The target was a bacterial anti-sigma factor antagonist from Pseudomonadota, and the binder was a nanobody. The site combined helical surface with adjoining loops, placing hydrophobic residues among charged ones.

Target sequence: MKIETRPAGTATILVLSGEVDLRHSPNLRKALMELMLEKRAVAVDLSGVEYIDSSGIAGLVEAYQMARKNGTRFVLAAISDPVRRVLQLARLDRVFTIADTVETALEG

Starting nanobody: EVQLVESGGGLVQPGRSLTLSCAASGFSISRNIMGWYRQAPGKQRELVAAILDVITSYADSVKGRFTISRDNAKNSIYLQMNSLRPEDTALYYCAAQRLSSGEEYWGQGTQVTVSS

Computed backbone of the complex, before any changes:
């Protein structure tokens, strides 16, 4: 798993690639928590994610919950087919805000 | 060779229970969405239950009565069917969907008949 961040105006884009699983979830959770403490809008680019399991999903849910408490935007962008399949299985595809592209995720 | 082999079907009275088993070979179930589907005569095949890791999903018509589970060591999934009803009568299929590619594999099916 690789995690990269880049600024986008007043928002931050977090780019994930590879496998988001139990081994890598602590790093993902740390990165997301740091962004949530800054209380900025966050878009998570998931286009490069090849695999995600329940631990990866839990990290995204925790960040979503913190964004709601902060009143900030938290958007999943450009989700890959593996991610879509897992979100649909977990019935979370209607819980998260999902945008087709990172650009549209930042609008609004 | 990828194979899915179902077992445990049969004739049972309404209100009784059955457990279906599905043994997978040729691949690991851990990287697949595993599921049970059923098809009654004259109807379309429908999802009954699915599992990946600890994430499960159920059709509304079976929720609270059926439980899907998996055993990675035996490379198998199970469907515990309780409080069976005549409308649960169907051919039950084990299926796998590879998470990465979306490719699907299907078993031959096992018949469940719920009748007095």
């Amino acid at each position: 798993m690789k995690i990269e961040t880049r600024p986008a105006g007043t928002a931050t884009i977090l780019v994930l690639s590879g496998e988001v699983d139990l081994r890598h979830s602590p790093n993902l959770r740390k990165a997301l928590m740091e962004l949530m403490l800054e209380k900025r809008a966050v878009a998570v680019d998931l286009s490069g994610v090849e695999y995600i399991d329940s631990s990866g999903i839990a990290g995204l849910v925790e960040a979503y919950q913190m964004a709601r408490k902060n009143g900030t935007r938290f958007v999943l962008a450009a989700i890959s087919d593996p991610v879509r399949r897992v979100l649909q299985l977990a019935r979370l595809d209607r819980v998260f805000t999902i945008a087709d592209t990172v650009e549209t995720a930042l609008e609004g | 060779e990828v194979q899915l082999v179902e077992s445990g079907g049969g004739l049972v009275q309404p209100g009784r229970s059955l457990t279906l088993s599905c043994a997978a070979s040729g691949f690991s179930i851990s990287r697949n969405i595993m599921g049970w589907y059923r098809q009654a005569p004259g109807k379309q095949r429908e999802l009954v239950a699915a599992i990946l890791d600890v994430i499960t999903s159920y059709a509304d018509s079976v929720k609270g009565r059926f439980t899907i589970s998996r055993d990675n060591a035996k490379n198998s999934i199970y469907l515990q069917m309780n409080s069976l009803r005549p409308e649960d009568t169907a051919l039950y299929y084990c299926a796998a969907q590879r998470l990465s590619s979306g490719e699907e594999y299907w078993g031959q099916g096992t018949q469940v008949t719920v009748s007095s």

Every structure and every effect on binding here is a prediction model's presumably reasonable guess, not a measurement. Residues are numbered sequentially along each chain, not by an antibody scheme.

At the start, the nanobody's I33, L52, I55 and L99 together covered target Y51, S54, P82, R85, V86, L89 and A90. Polar contacts joined binder R31 to target E19, binder D53 to target S54, and the backbone of binder Y58 to target R91.

## Variant 1: R31N/Y58Q

With R31N in CDR1 and Y58Q in CDR2, computed binding went down sharply, and the starting design was kept. The variant could not be placed reliably on the target, so its contacts were unknown. Binder R31 had formed a salt bridge with target E19 and rested against target Y51. A short, neutral asparagine cannot supply that bridge, although losing the aromatic ring at binder position 58 may also have mattered.

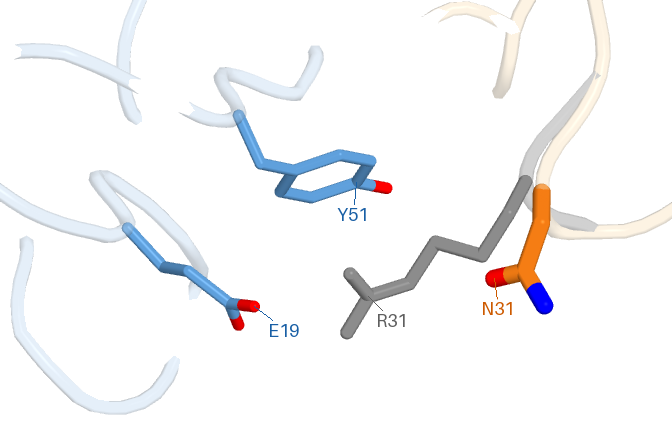
R31N laid onto the earlier design's pose, with the old side chain gray, the new one orange, and target E19 and Y51 blue. The close-ups each come from a single predicted structure, whose polar contacts are dashed; the text follows the consensus of the predictions, so the two can differ.

## Variant 2: S57N/R98F

S57N in CDR2 and R98F in CDR3 were together predicted to be advantageous, and both were carried forward. Binder S57 had only grazed target L89 and R91. The longer asparagine lay against both, hydrogen bonding to the L89 backbone and to R91. Binder position 98 went from no steady contact to a slight touch on target R85. The new hydrogen bonds offered a plausible reason, but neither mutation was tested alone.

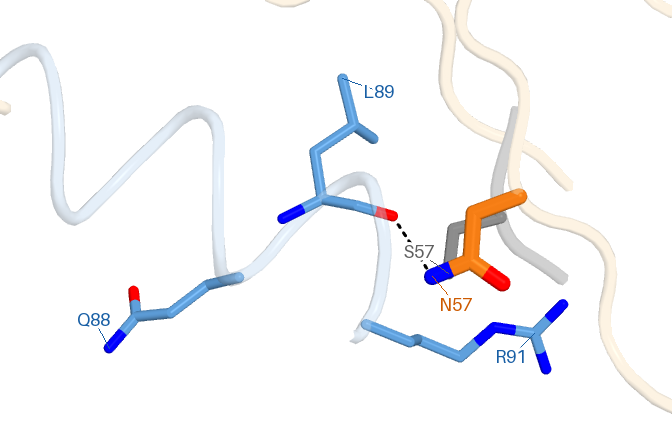
S57N beside target Q88, L89 and R91.

## Variant 3: R31K/S101R

R31K in CDR1 with S101R in CDR3 was expected to reduce affinity greatly and was dropped. The lysine preserved the contacts with target E19 and Y51 but sat near the positive target R23. Binder position 101 lost its faint contact with target R85, and binder S100 lost its backbone hydrogen bond to that residue. Charge repulsion, a loosened CDR3, or both could have been responsible.

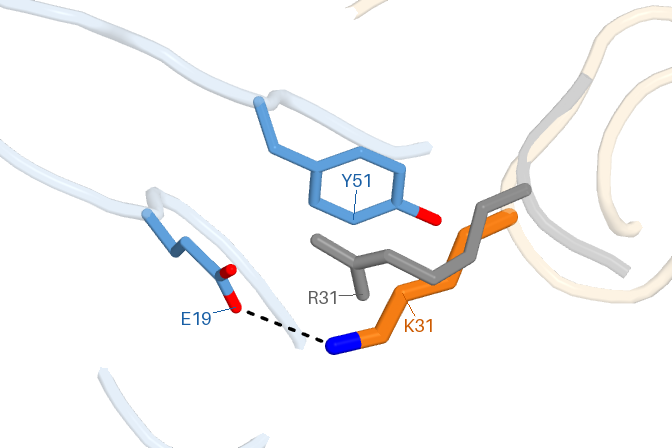
R31K with target E19 and Y51.

## Variant 4: N57S/G102D

Reverting N57S in CDR2 while adding G102D in CDR3 was predicted to be very damaging, so variant 2 stayed the best design so far. Serine still met target L89 but lost the hydrogen bonds to it and to target R91. Binder D102 gained a salt bridge with target R85, though close to the negative target D81. Backbone hydrogen bonding to R85 also shifted from binder S100 to F98 and S101. The new bonds apparently did not repay the costs.

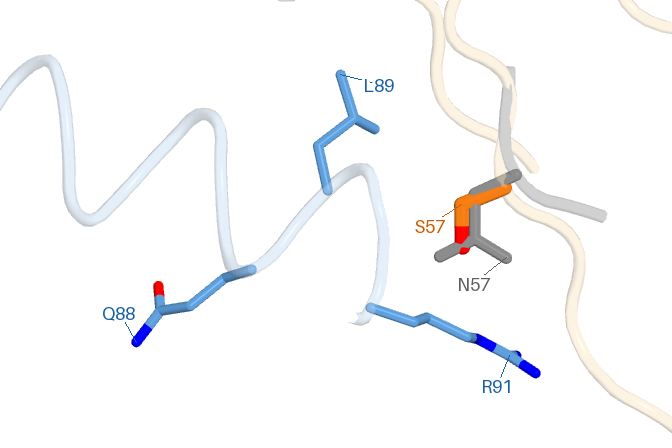
N57S next to target Q88, L89 and R91.

## Variant 5: S100R/E103K

Computed binding went up with the CDR3 mutations S100R/E103K, and both were kept. Binder R100 made the same backbone hydrogen bond to target R85 as serine had, and position 103 had no lasting target contact before or after. The loop became more positive, but the contacts did not explain the gain.

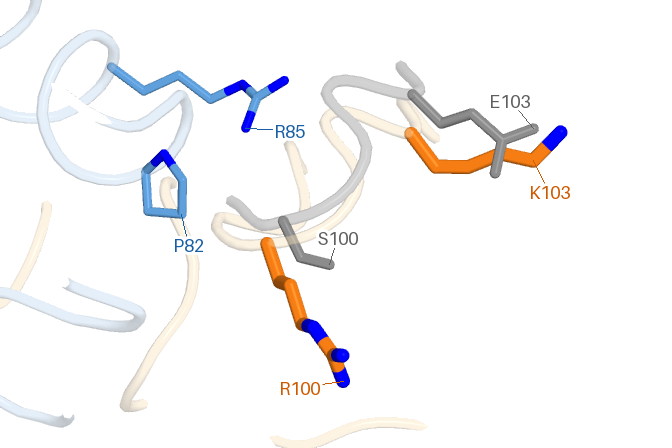
S100R/E103K with target P82 and R85.

## Variant 6: I33M

I33M in CDR1 sent computed binding far down relative to variant 5 and was discarded. Both side chains lay against target R85 and L89, so no lost contact accounted for this. Perhaps the rigid, branched isoleucine fitted this helical surface better than the longer, more flexible methionine.

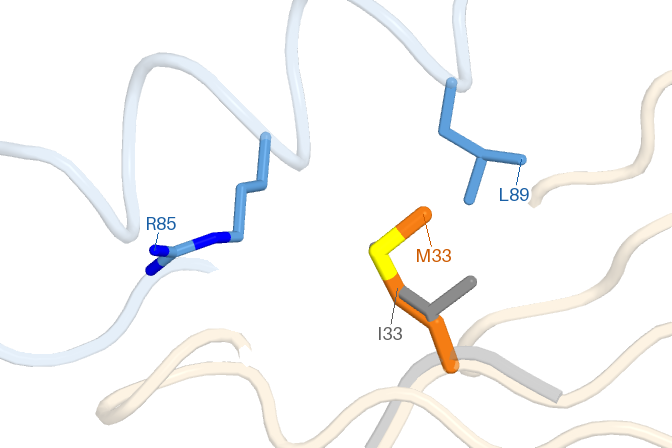
I33M against target R85 and L89.

## Variant 7: L52F

The CDR2 mutation L52F was expected to enhance affinity and became part of the best design so far. Leucine had contacted only target V86, whereas phenylalanine reached target Y51, I52, D53, V86 and L89. The broad ring probably helped by spanning the loop and helix sides of the site, even though binder L99 lost its packing against target R85.

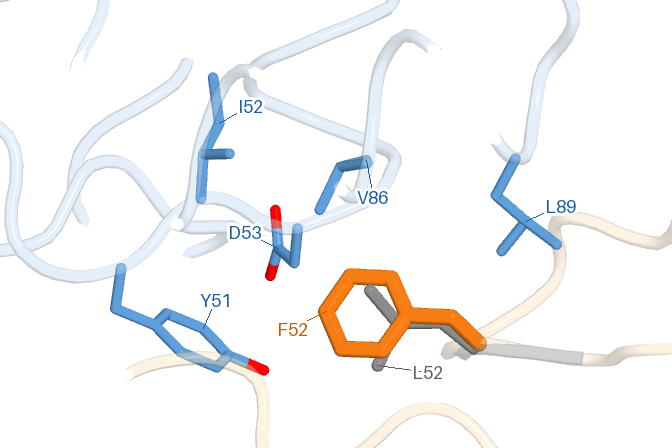
L52F among target Y51, I52, D53, V86 and L89.

## Variant 8: A50Y/R100E

A50Y in CDR2 with R100E in CDR3 was predicted to be severely damaging, and neither was kept. No trustworthy bound arrangement emerged. Binder A50 had been just within reach of target L89, and the backbone of binder R100 had bonded to target R85. Tyrosine may have crowded the interface, or the charge reversal may have disturbed CDR3.

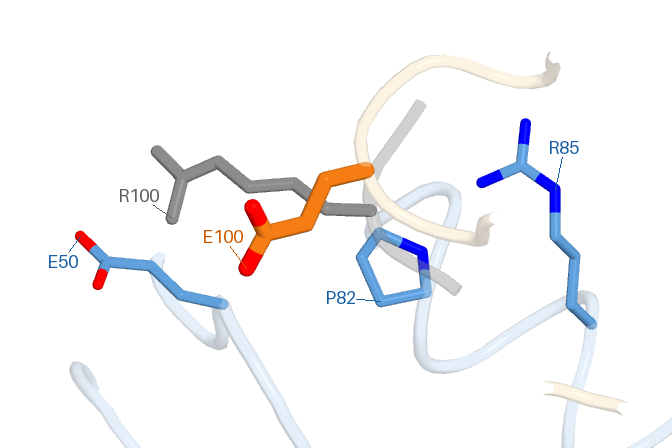
R100E laid onto the earlier design's pose, with target E50, P82 and R85.

## Variant 9: I55D/G102T

Computed binding fell steeply for I55D in CDR2 plus G102T in CDR3, leaving variant 7 in place. Aspartate lost isoleucine's contact with target S54 and put a charge against the hydrophobic target L89 and A90, a likely penalty. Binder position 102 no longer brushed target R85. Binder I33 gained contact with target V86, but binder D53 lost packing against target S54, and binder N57 and L99 lost hydrogen bonds to target L89 and R85, respectively.

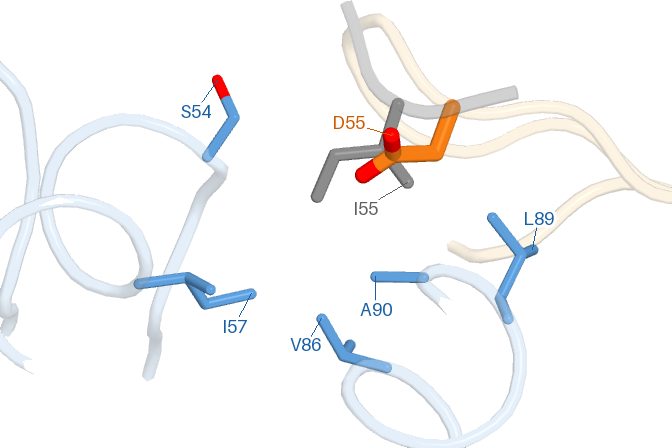
I55D with target S54, I57, V86, L89 and A90.

## Variant 10: F52Y/N57S

The CDR2 pair F52Y/N57S was expected to reduce affinity and was set aside. Tyrosine hydrogen bonded to the backbone of target I52 and stayed against target V86 and L89, but gave up packing on target Y51, I52 and D53. Serine again lacked the hydrogen bonds to target L89 and R91. Either loss could have outweighed the added bond.

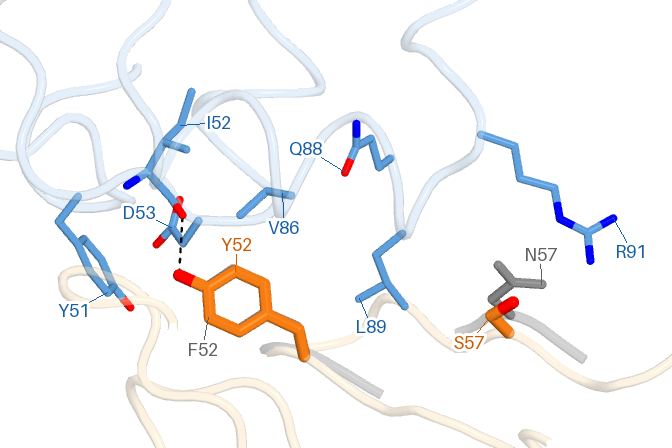
F52Y/N57S with target Y51, I52, D53, V86, Q88, L89 and R91.

## Variant 11: F52W

F52W alone was predicted to be highly damaging, so phenylalanine stayed. Tryptophan traded contact with target Y51 for target S54 and retained the rest. Since phenylalanine had also outperformed the smaller leucine, this spot seemed to reward a particular shape more than bulk.

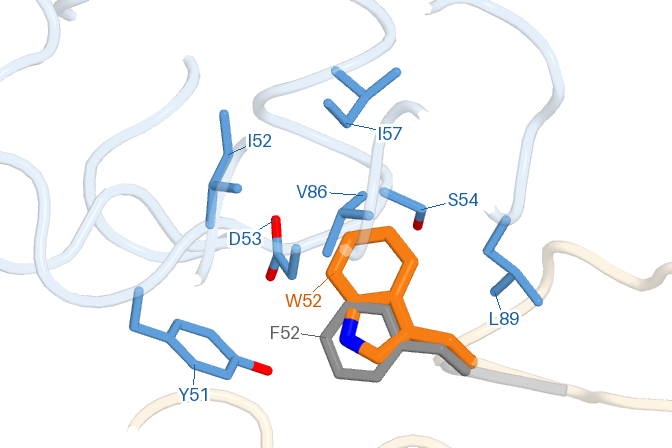
F52W among target Y51, I52, D53, S54, I57, V86 and L89.

## Variant 12: A50I/I51F

Enlarging adjacent CDR2 residues with A50I/I51F drove computed binding strongly down, and both mutations were dropped. Binder I50 met target L89 more fully than alanine had, while position 51 remained at the fringe of that residue. These contacts did not explain the loss, though the extra bulk might have strained CDR2.

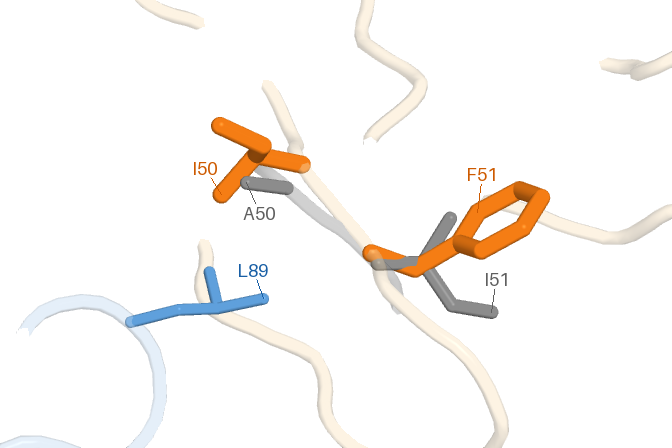
A50I/I51F near target L89.

## Variant 13: D53S

D53S in the binder's CDR2 was expected to reduce affinity, and aspartate was retained. Serine removed a negative charge close to the target's own D53 while preserving both the hydrogen bonds and the packing with target S54. That looked favorable, so the contacts left the decline unexplained.

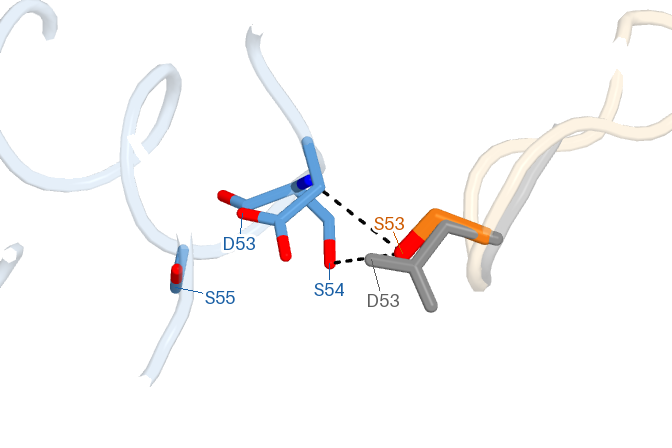
Binder D53S with target D53, S54 and S55.

## Variant 14: V54T/S101T

Computed binding went down with V54T in CDR2 and S101T in CDR3, and neither was adopted. Binder T54 hydrogen bonded to target S54, which valine had merely skimmed. However, target R85 lost its light contact with binder position 101 and its hydrogen bond to the binder R100 backbone, possibly costing more than was gained.

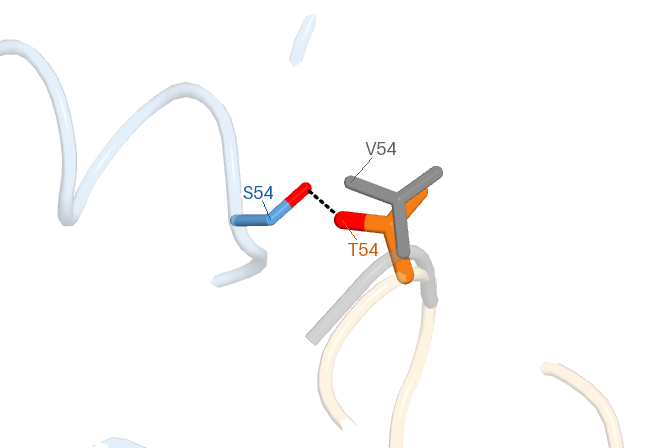
V54T beside target S54.

## Variant 15: S30D/Q97H

S30D in CDR1 with Q97H in CDR3 was predicted to be damaging and was not carried forward. Binder position 30 stayed in marginal contact with target Y51. Histidine lay against target R85 and hydrogen bonded to it, where glutamine had hardly reached, but the backbones of binder L99 and R100 lost their bonds to R85. The new interaction may have displaced better ones.

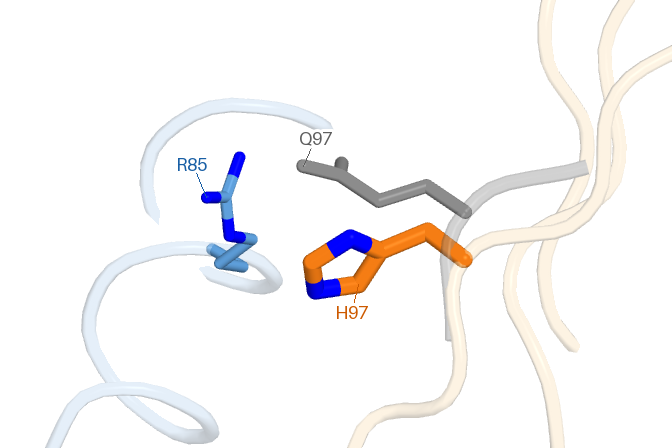
Q97H beside target R85.

## Variant 16: Q97N/L99V

Shortening two CDR3 side chains with Q97N/L99V was predicted to be tolerated, leaving computed binding about level, and variant 7 was kept. Valine preserved leucine's contacts with target Y51, P82 and V86 and its backbone bond to target R85, while binder position 97 remained peripheral. Binder I33 and R100 picked up contacts with target L89 and Y51, respectively, without a clear net benefit.

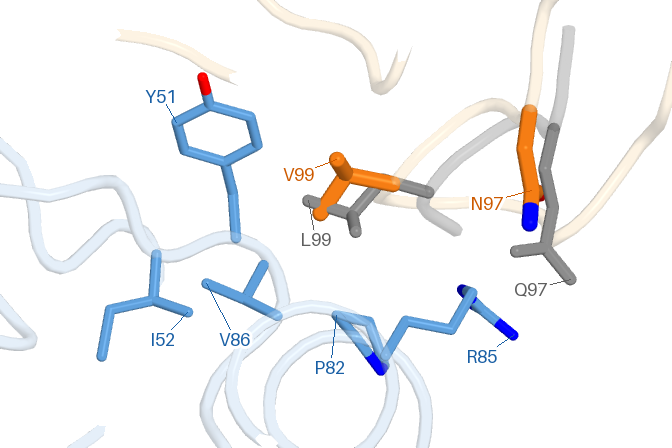
Q97N/L99V with target Y51, I52, P82, R85 and V86.

## The best design and what the target favored

Variant 7 was the best overall. It carried L52F/S57N/R98F/S100R/E103K, and its computed binding was far above that of the start.

Final nanobody: EVQLVESGGGLVQPGRSLTLSCAASGFSISRNIMGWYRQAPGKQRELVAAIFDVITNYADSVKGRFTISRDNAKNSIYLQMNSLRPEDTALYYCAAQFLRSGKEYWGQGTQVTVSS

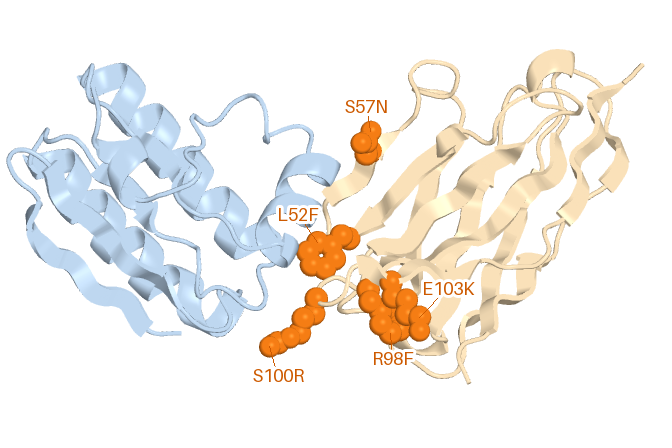
The whole final complex, with the target pale blue, the binder pale orange, and side chains that differ from the start as orange spheres.

The predictions favored a closely fitted hydrophobic center. Phenylalanine at binder position 52 spanned target Y51, V86 and L89, supported by binder I33 against target R85 and binder I55 against target L89 and A90. At binder position 99, leucine covered target Y51, P82 and V86, and valine served about as well when paired with Q97N.

Around that center, the favored designs paired binder R31 with target E19, binder D53 with target S54, and binder N57 with target L89 and R91. They held target R85 through the CDR3 backbone and target R91 also through the binder Y58 backbone. The case for binder R31, N57, F98, R100 and K103 rested only on paired mutations.

The predictions argued against methionine at binder position 33, tryptophan at 52 and serine at 53. Less directly, they disfavored extra bulk at 50 and 51, a negative charge at 55, and new polar contacts that came with the loss of existing backbone hydrogen bonds to target R85.